Client: The target is a PepSY domain-containing protein from Psychrobacter: MLNPRNNKRYKNDDIEDSIKRDSRYPAIKQRAVNKVRSMGYRVEDIEFEEKNGRGVFEIEAKRGSQEYEILLGYPNLNVIKIEKD

The starting antibody Fv, numbered sequentially along each chain, is: VH: EVQLVESGGGLVQPGGSLRLSCVASGLTSNDYTMSWVRQAPGKGLEWVSAILIEFGDTYYSDSVKGRFTISRDSSMNTLYLQMDSLRVEDTAVYFCARLPPIFIPSSSDDEDEESYWGQGTLVTVSS VL: QSVVTQPPSVSAAPGQKVTISCSGGSFGDDDDEVSWYQQLPGTAPKLLIYDNNQRASGIPDRFSGSKSGTSATLDITGLQTGDEADYYCGTDEEGTLGEVFGGGTKLTVL

Predicted complex (target, then binder):
């Protein structure tokens, strides 16, 4: 049996927290909101999550009375998903 | 006063290419989508393509995907539609348009209650 | 893949009311928002109604929109000869910034 170093490297587990502490994060978050608004939605909520080692904005949005979930990648704001709720 | 002016239409053979331009003036921001909508002679409206002016994301109808390319210049005042591999069924008047945002802020009552359309430019694809 | 259906034509006399229907596509099963456009002969379309029932700027209140269940309607009252035009409904194409238009309705004022 190899003597594994700690099975878990806590530095890697903190990807979400590291991104949120980046000095660019507040501006990129605001650009995410602006992008969704430019698509014609009203932004109701925005959360930042980590998925598969990548940062993602999860955005609850409305257009008229219809609710949507929109996922944007961090930091490039590529559209991952637009889905009706 | 918002004005959209299309140009670049003409007669082209099947398999040919054509580039349409739309010059926008009077718009106060870049936070909207711009679209191309076409209308075949005697037919209804068909959405063709859209772009987020500020962000550059592009969208296409299935009928033109892979053949048409929407873009804008660095000033964001001119919208383009590059049309390649043209077919007879692409014959239409092509409009550029800024369609209204569906979302309306509760206290806003300005230009997002309007659509803006150009006069259209005719593309004829014929042997 | 949405198909949006409108009657091909409607007619009524000046001063009368006409109703133009729009149905099908994704808006028939949920809360999708419907827009209405007027296209006078030889001109570009003009927005009449957005968000199902909101009049665009400068549109008189004799134009009204509504949506119920699987269909939307545009009502035009007090018909005038200048209302003679093609009318299109439109709704969002899911997953894009595109719009799906109905086939259009020609209004004749007799």
């Amino acid at each position: 049996m190899l003597n594994p170093r700690n099975n878990k490297r806590y530095k890697n587990d903190d990807i979400e927290d590291s991104i949120k502490r980046d000095s660019r994060y507040p501006a990129i978050k605001q650009r995410a909101v602006n992008k969704v608004r430019s698509m014609g939605y009203r932004v109701e909520d925005i959360e930042f999550e980590e998925k598969n080692g990548r940062g993602v904005f999860e955005i609850e949005a409305k257009r008229g009375s219809q609710e949507y979930e929109i996922l944007l990648g961090y930091p490039n704001l590529n559209v991952i998903k637009i889905e009706k709720d | 006063e918002v004005q959209l002016v299309e140009s670049g239409g003409g007669l082209v053979q099947p398999g040919g290419s054509l580039r349409l331009s739309c010059v926008a003036s009077g718009l106060t921001s870049n936070d909207y989508t711009m679209s191309w909508v076409r209308q075949a002679p005697g037919k209804g409206l068909e959405w063709v393509s859209a772009i987020l002016i500020e962000f550059g994301d592009t969208y296409y109808s299935d009928s033109v995907k892979g053949r048409f390319t929407i873009s804008r210049d660095s000033s964001m005042n001119t919208l383009y539609l590059q049309m390649d591999s043209l077919r007879v069924e692409d014959t239409a008047v092509y409009f550029c348009a800024r369609l209204p945002p569906i979302f309306i802020p509760s206290s806003s009552d300005d230009e997002d209650e309007e659509s803006y359309w150009g006069q259209g430019t005719l593309v004829t694809v014929s042997s | 893949q949405s198909v949006v259906t409108q009657p091909p034509s409607v007619s009524a006399a000046p001063g009368q009311k006409v109703t133009i229907s729009c149905s099908g596509g994704s808006f028939g099963d949920d809360d999708d928002e419907v827009s209405w456009y007027q296209q006078l002969p030889g001109t570009a379309p003009k927005l009449l109604i957005y968000d199902n029932n909101q009049r665009a700027s400068g549109i008189p209140d004799r134009f009204s929109g509504s949506k119920s269940g699987t269909s939307a309607t545009l009502d035009i009252t007090g018909l005038q000869t200048g209302d003679e035009a093609d009318y299109y409904c439109g709704t969002d194409e899911e997953g894009t910034l595109g719009e799906v238009f109905g086939g259009g309705t020609k209004l004749t004022v007799l």

Consultant: All structures and outcomes here are computed predictions, untested by experiment.

Client: What happens with D31E, L52P and I102P in the heavy chain (HC), plus D51F in the light chain (LC)?

Consultant: The variant ranks far worse than the start, with no reliable binding arrangement. Originally, HC Leu52 lies against target Lys35 and Met39, LC Asp51 meets target Gly64, and the other two positions only graze the target. No single substitution can be blamed.

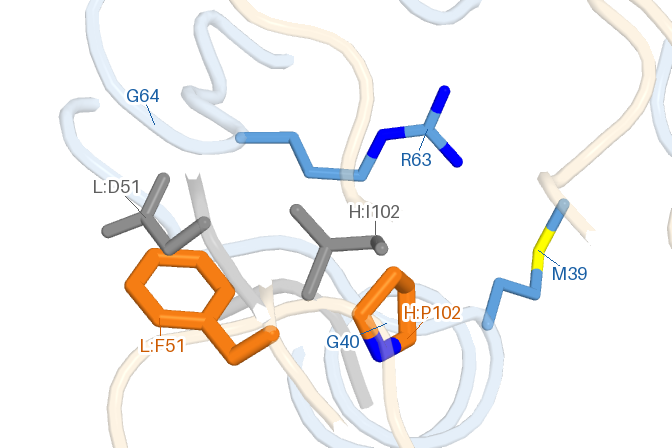
HC I102P and LC D51F near target Met39, Gly40, Arg63 and Gly64, with old side chains gray, new ones orange and target residues blue. Throughout, dashed lines are the polar contacts of just the one model drawn; the text follows the consensus of the predictions, so the two can differ.

Client: And HC L52D alone?

Consultant: A large predicted loss, leaving no dependable pose. Leucine covers target Met39 and Lys35. Aspartate could in principle pair with the lysine, but this spot appears to need leucine's nonpolar shape.

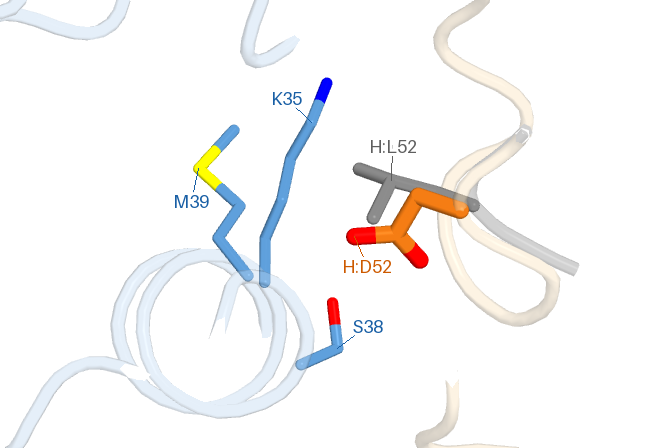
HC L52D, overlaid on the earlier pose, beside target Lys35, Ser38 and Met39.

Client: What about HC L52Q, F55Y and P101N?

Consultant: That ranks far worse, and its placement is uncertain. HC Phe55 normally rests along the target helix at Arg31, Asn34, Lys35 and Ser38, while HC Pro101 has no lasting contact. Losing Leu52 again is a plausible cause, though it isn't isolated.

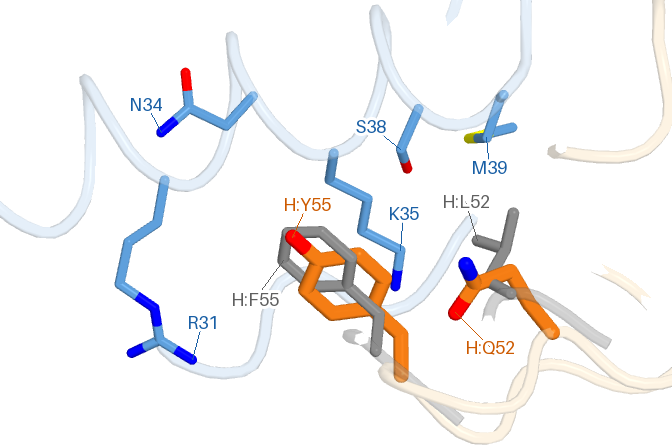
HC F55Y and L52Q near target Arg31, Asn34, Lys35, Ser38 and Met39.

Client: Suppose HC F55Y and P100Q come with LC D92L and E99W?

Consultant: This is expected to be a stronger binder and becomes the best design so far. The pose shifts. HC Tyr55 stays against target Arg31 and Lys35, adding a hydrogen bond to the Lys35 backbone. Target Arg63 trades its salt bridge with LC Asp92 for packing against leucine, and gains a hydrogen bond from HC Gln100, a salt bridge from LC Glu33 and a light touch from LC Trp99. All four substitutions carry forward and share the credit.

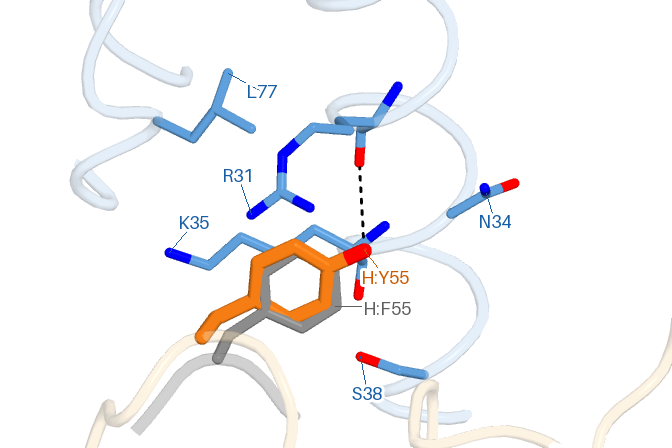
HC F55Y with target Arg31, Asn34, Lys35, Ser38 and Leu77.

Client: From there, how does LC L92Y do?

Consultant: It ranks far worse, with no convincing complex. Leucine fits against target Arg63, and a bulky ring may be too much for that space.

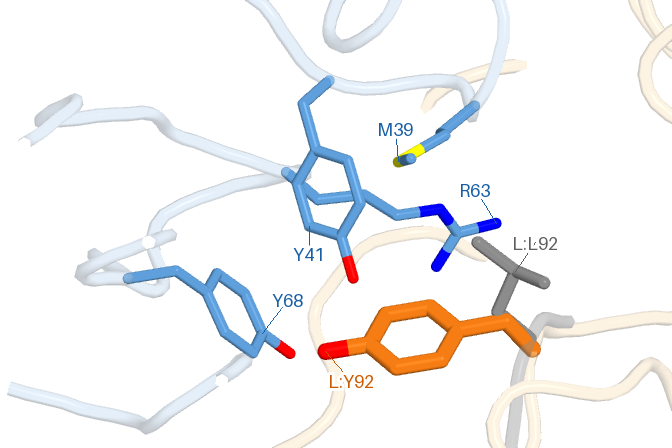
LC L92Y, overlaid on the earlier pose, among target Met39, Tyr41, Arg63 and Tyr68.

Client: And HC D31S and Y55L with LC T91D and L92N?

Consultant: Expect a much weaker binder, without a settled pose. Besides HC Asp31, which skims the target helix, this replaces the HC Tyr55 ring and two partners of target Arg63: hydrogen-bonding LC Thr91 and nonpolar LC Leu92. Their effects can't be separated.

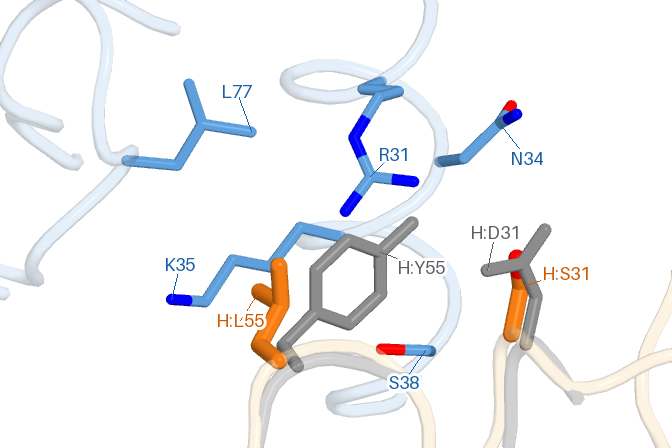
HC Y55L and D31S, overlaid on the earlier pose, near target Arg31, Asn34, Lys35, Ser38 and Leu77.

Client: What does HC I104L do?

Consultant: It gives a predicted gain and joins the best design so far. Isoleucine brushes target Arg37, whereas leucine makes no consistent contact here, and LC Asp31 now sits against target Ser65. The contacts don't really explain the gain; the different branching may suit the CDR-H3 loop.

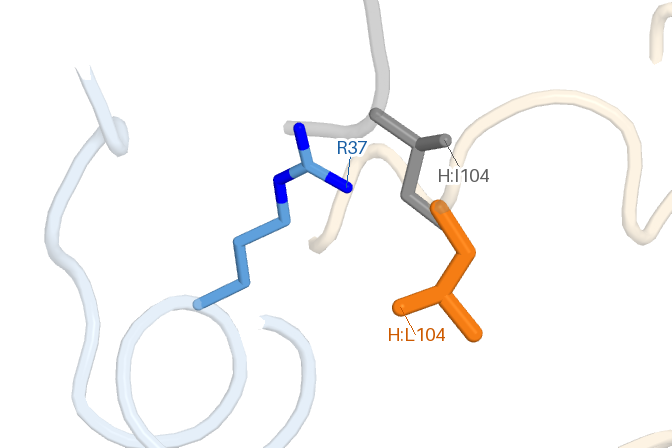
HC I104L and target Arg37.

Client: How about HC Y32T, L52Y and P105W with LC D31T?

Consultant: The variant ranks far worse and cannot be placed reliably. HC Tyr32 only grazes target Ser38, but HC Pro105 leans on target Arg37, and LC Asp31 pairs backbone to backbone with target Ser65 and Gln66. HC Leu52 is also gone again, so several causes are possible.

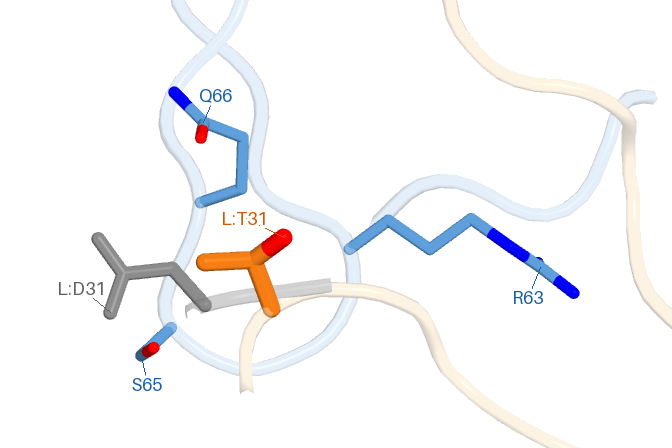
LC D31T near target Arg63, Ser65 and Gln66.

Client: And LC E33L by itself?

Consultant: The predicted loss is large. Leucine keeps glutamate's packing with target Arg63 and reaches Gly64. However, LC Asp31 loses its backbone hydrogen bonds to target Ser65 and Gln66, and HC Tyr55 stops packing against target Arg31. Leucine may nudge the CDR-L1 loop out of position.

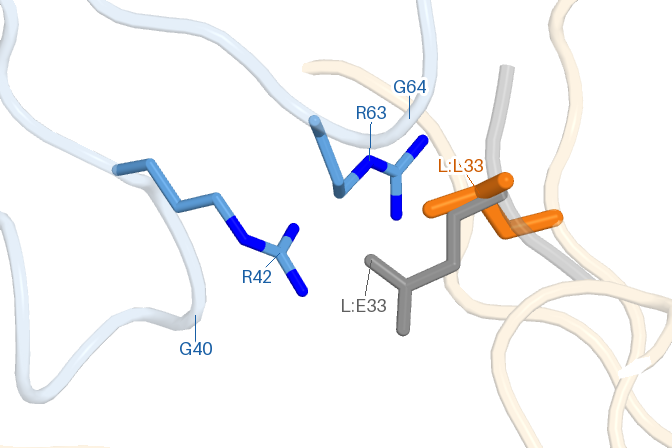
LC E33L among target Gly40, Arg42, Arg63 and Gly64.

Client: What comes of HC P101R?

Consultant: It ranks worse. Proline has no regular partner, and arginine just reaches target Gly40. HC Phe103 picks up target Tyr41, but LC Asp51 loses its salt bridge to target Arg42. Proline may help shape the loop, and extra positive charge probably suits this basic surface poorly.

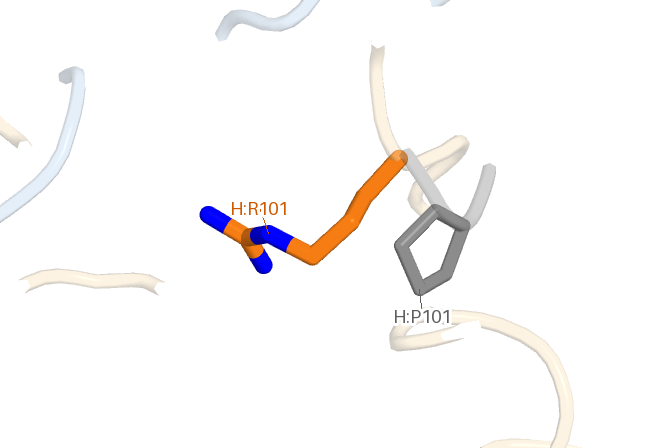
HC P101R, with no target residue close enough to draw.

Client: Would HC Y55E change things?

Consultant: It is expected to be a far weaker binder, with no trustworthy pose. Tyrosine lies against target Arg31 and Lys35 and hydrogen-bonds to their backbones. Glutamate complements their charge, but the broad ring seems to matter more.

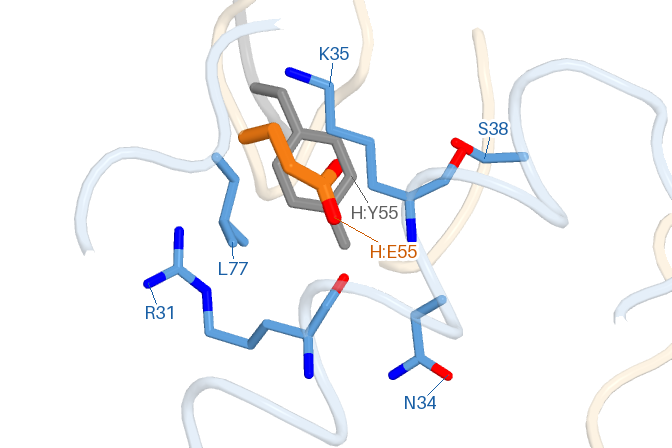
HC Y55E beside target Arg31, Asn34, Lys35, Ser38 and Leu77.

Client: And HC Y55F with LC D51P, L92R and L97W?

Consultant: That is a predicted loss. HC Phe55 still covers the helix, but without tyrosine's hydrogen bonds. LC Pro51 gives up aspartate's salt bridge to target Arg42 and hydrogen bond to Gly64. LC Arg92 bonds to the target Met39 backbone but puts positive charge beside Arg63, while LC Trp97 touches Met39 as leucine does. Lost polar contacts and repulsion could both contribute.

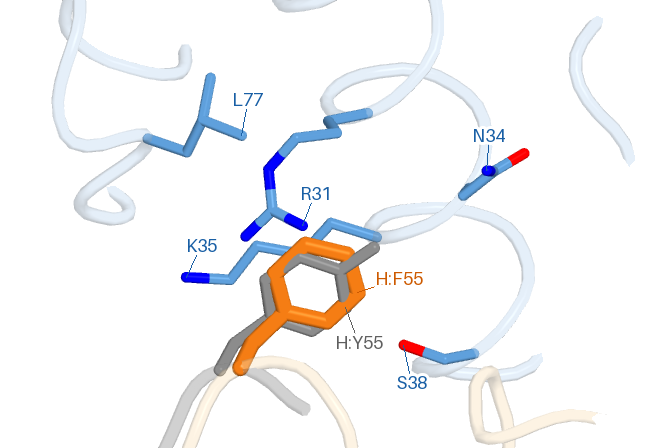
HC Y55F with target Arg31, Asn34, Lys35, Ser38 and Leu77.

Client: What of HC Y32R and D57Q with LC D32T and D51E?

Consultant: It ranks far worse, and no clear pose emerges. The three aspartates each form a salt bridge: HC Asp57 to target Lys35, LC Asp32 to target Arg63 and LC Asp51 to target Arg42. Neutralizing two, lengthening the third and adding arginine near target Ser38 probably spoils the charge match.

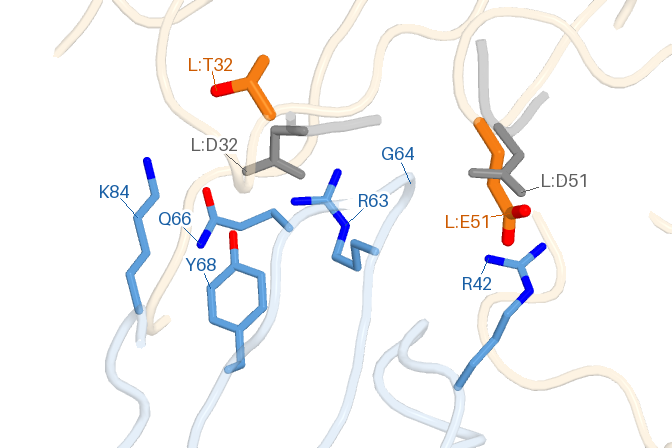
LC D32T and D51E, overlaid on the earlier pose, near target Arg42, Arg63, Gly64, Gln66, Tyr68 and Lys84.

Client: How do LC E33V, L92D and L97I fare?

Consultant: They rank better, making this the best design so far. Where leucine only packs against target Arg63, the restored LC Asp92 also forms salt bridges with Arg63 and Lys84 and a hydrogen bond with Tyr68. LC Val33 keeps target Arg63 and adds Gln66, and LC Ile97 stays on target Met39. HC Tyr55 loses its hydrogen bond to target Arg31, and LC Asp31 lets go of target Ser65. The aspartate's network may outweigh those losses, but no variant isolates it.

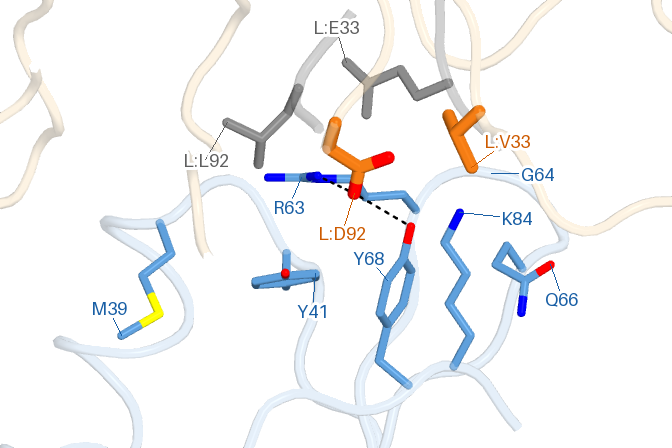
LC L92D and E33V among target Met39, Tyr41, Arg63, Gly64, Gln66, Tyr68 and Lys84.

Client: And HC Y59F, F103R and P105Q with LC D30P?

Consultant: A much weaker binder is predicted. HC Phe103 lies against target Arg42, so arginine there brings like charges together. HC Gln105 loses proline's contact with target Arg37, and the other two positions shed faint contacts with target Val79 and Gln66. Repulsion and lost CDR-H3 packing are likely contributors.

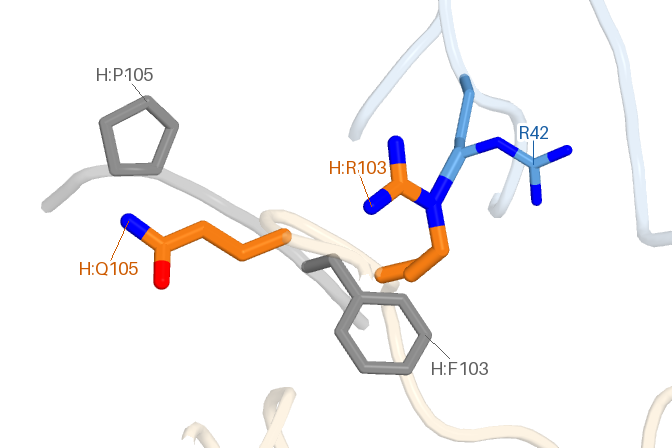
HC P105Q and F103R near target Arg42, with the old binder overlaid on the new pose.

Client: Which design is best overall?

Consultant: The one carrying HC F55Y, P100Q and I104L with LC E33V, L97I and E99W, and aspartate back at LC 92. It ranks far better than the start, with moderate confidence in its predicted interface: VH: EVQLVESGGGLVQPGGSLRLSCVASGLTSNDYTMSWVRQAPGKGLEWVSAILIEYGDTYYSDSVKGRFTISRDSSMNTLYLQMDSLRVEDTAVYFCARLQPIFLPSSSDDEDEESYWGQGTLVTVSS VL: QSVVTQPPSVSAAPGQKVTISCSGGSFGDDDDVVSWYQQLPGTAPKLLIYDNNQRASGIPDRFSGSKSGTSATLDITGLQTGDEADYYCGTDEEGTIGWVFGGGTKLTVL

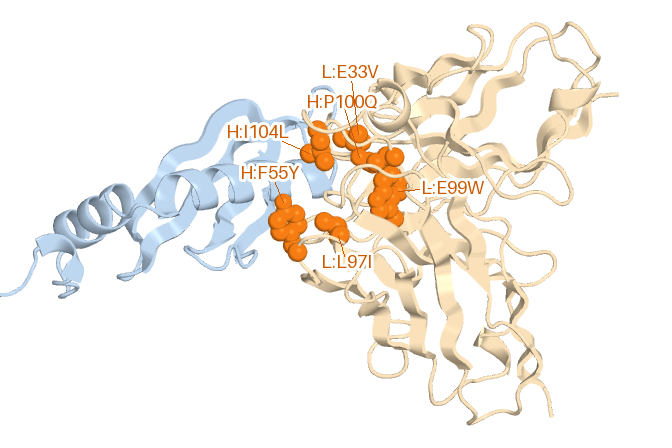
The final complex, with the target pale blue, the binder pale orange and side chains that differ from the start as orange spheres.

Client: So what does this target want from a binder?

Consultant: The predictions favor nonpolar packing on its helix, with acids placed at its basic residues. HC Leu52 and LC Ile97 cover target Met39, an aromatic ring at HC 55 (tyrosine in the best design) lies along target Arg31 and Lys35, and HC residues 102 to 105 pack against target Ser38, Arg42 and Arg37.

Among the acids, HC Glu54 pairs with target Arg31, HC Asp57 with target Lys35, LC Asp51 with target Arg42, LC Asp32 with target Lys84, and LC Asp92 with target Arg63 and Lys84.

The predictions disfavor acids at HC 52 or 55, tyrosine at LC 92, leucine at LC 33 and arginine at HC 101. Mostly on evidence from combined substitutions, they also argue against removing the salt-bridging aspartates or putting arginine beside the target's own arginines.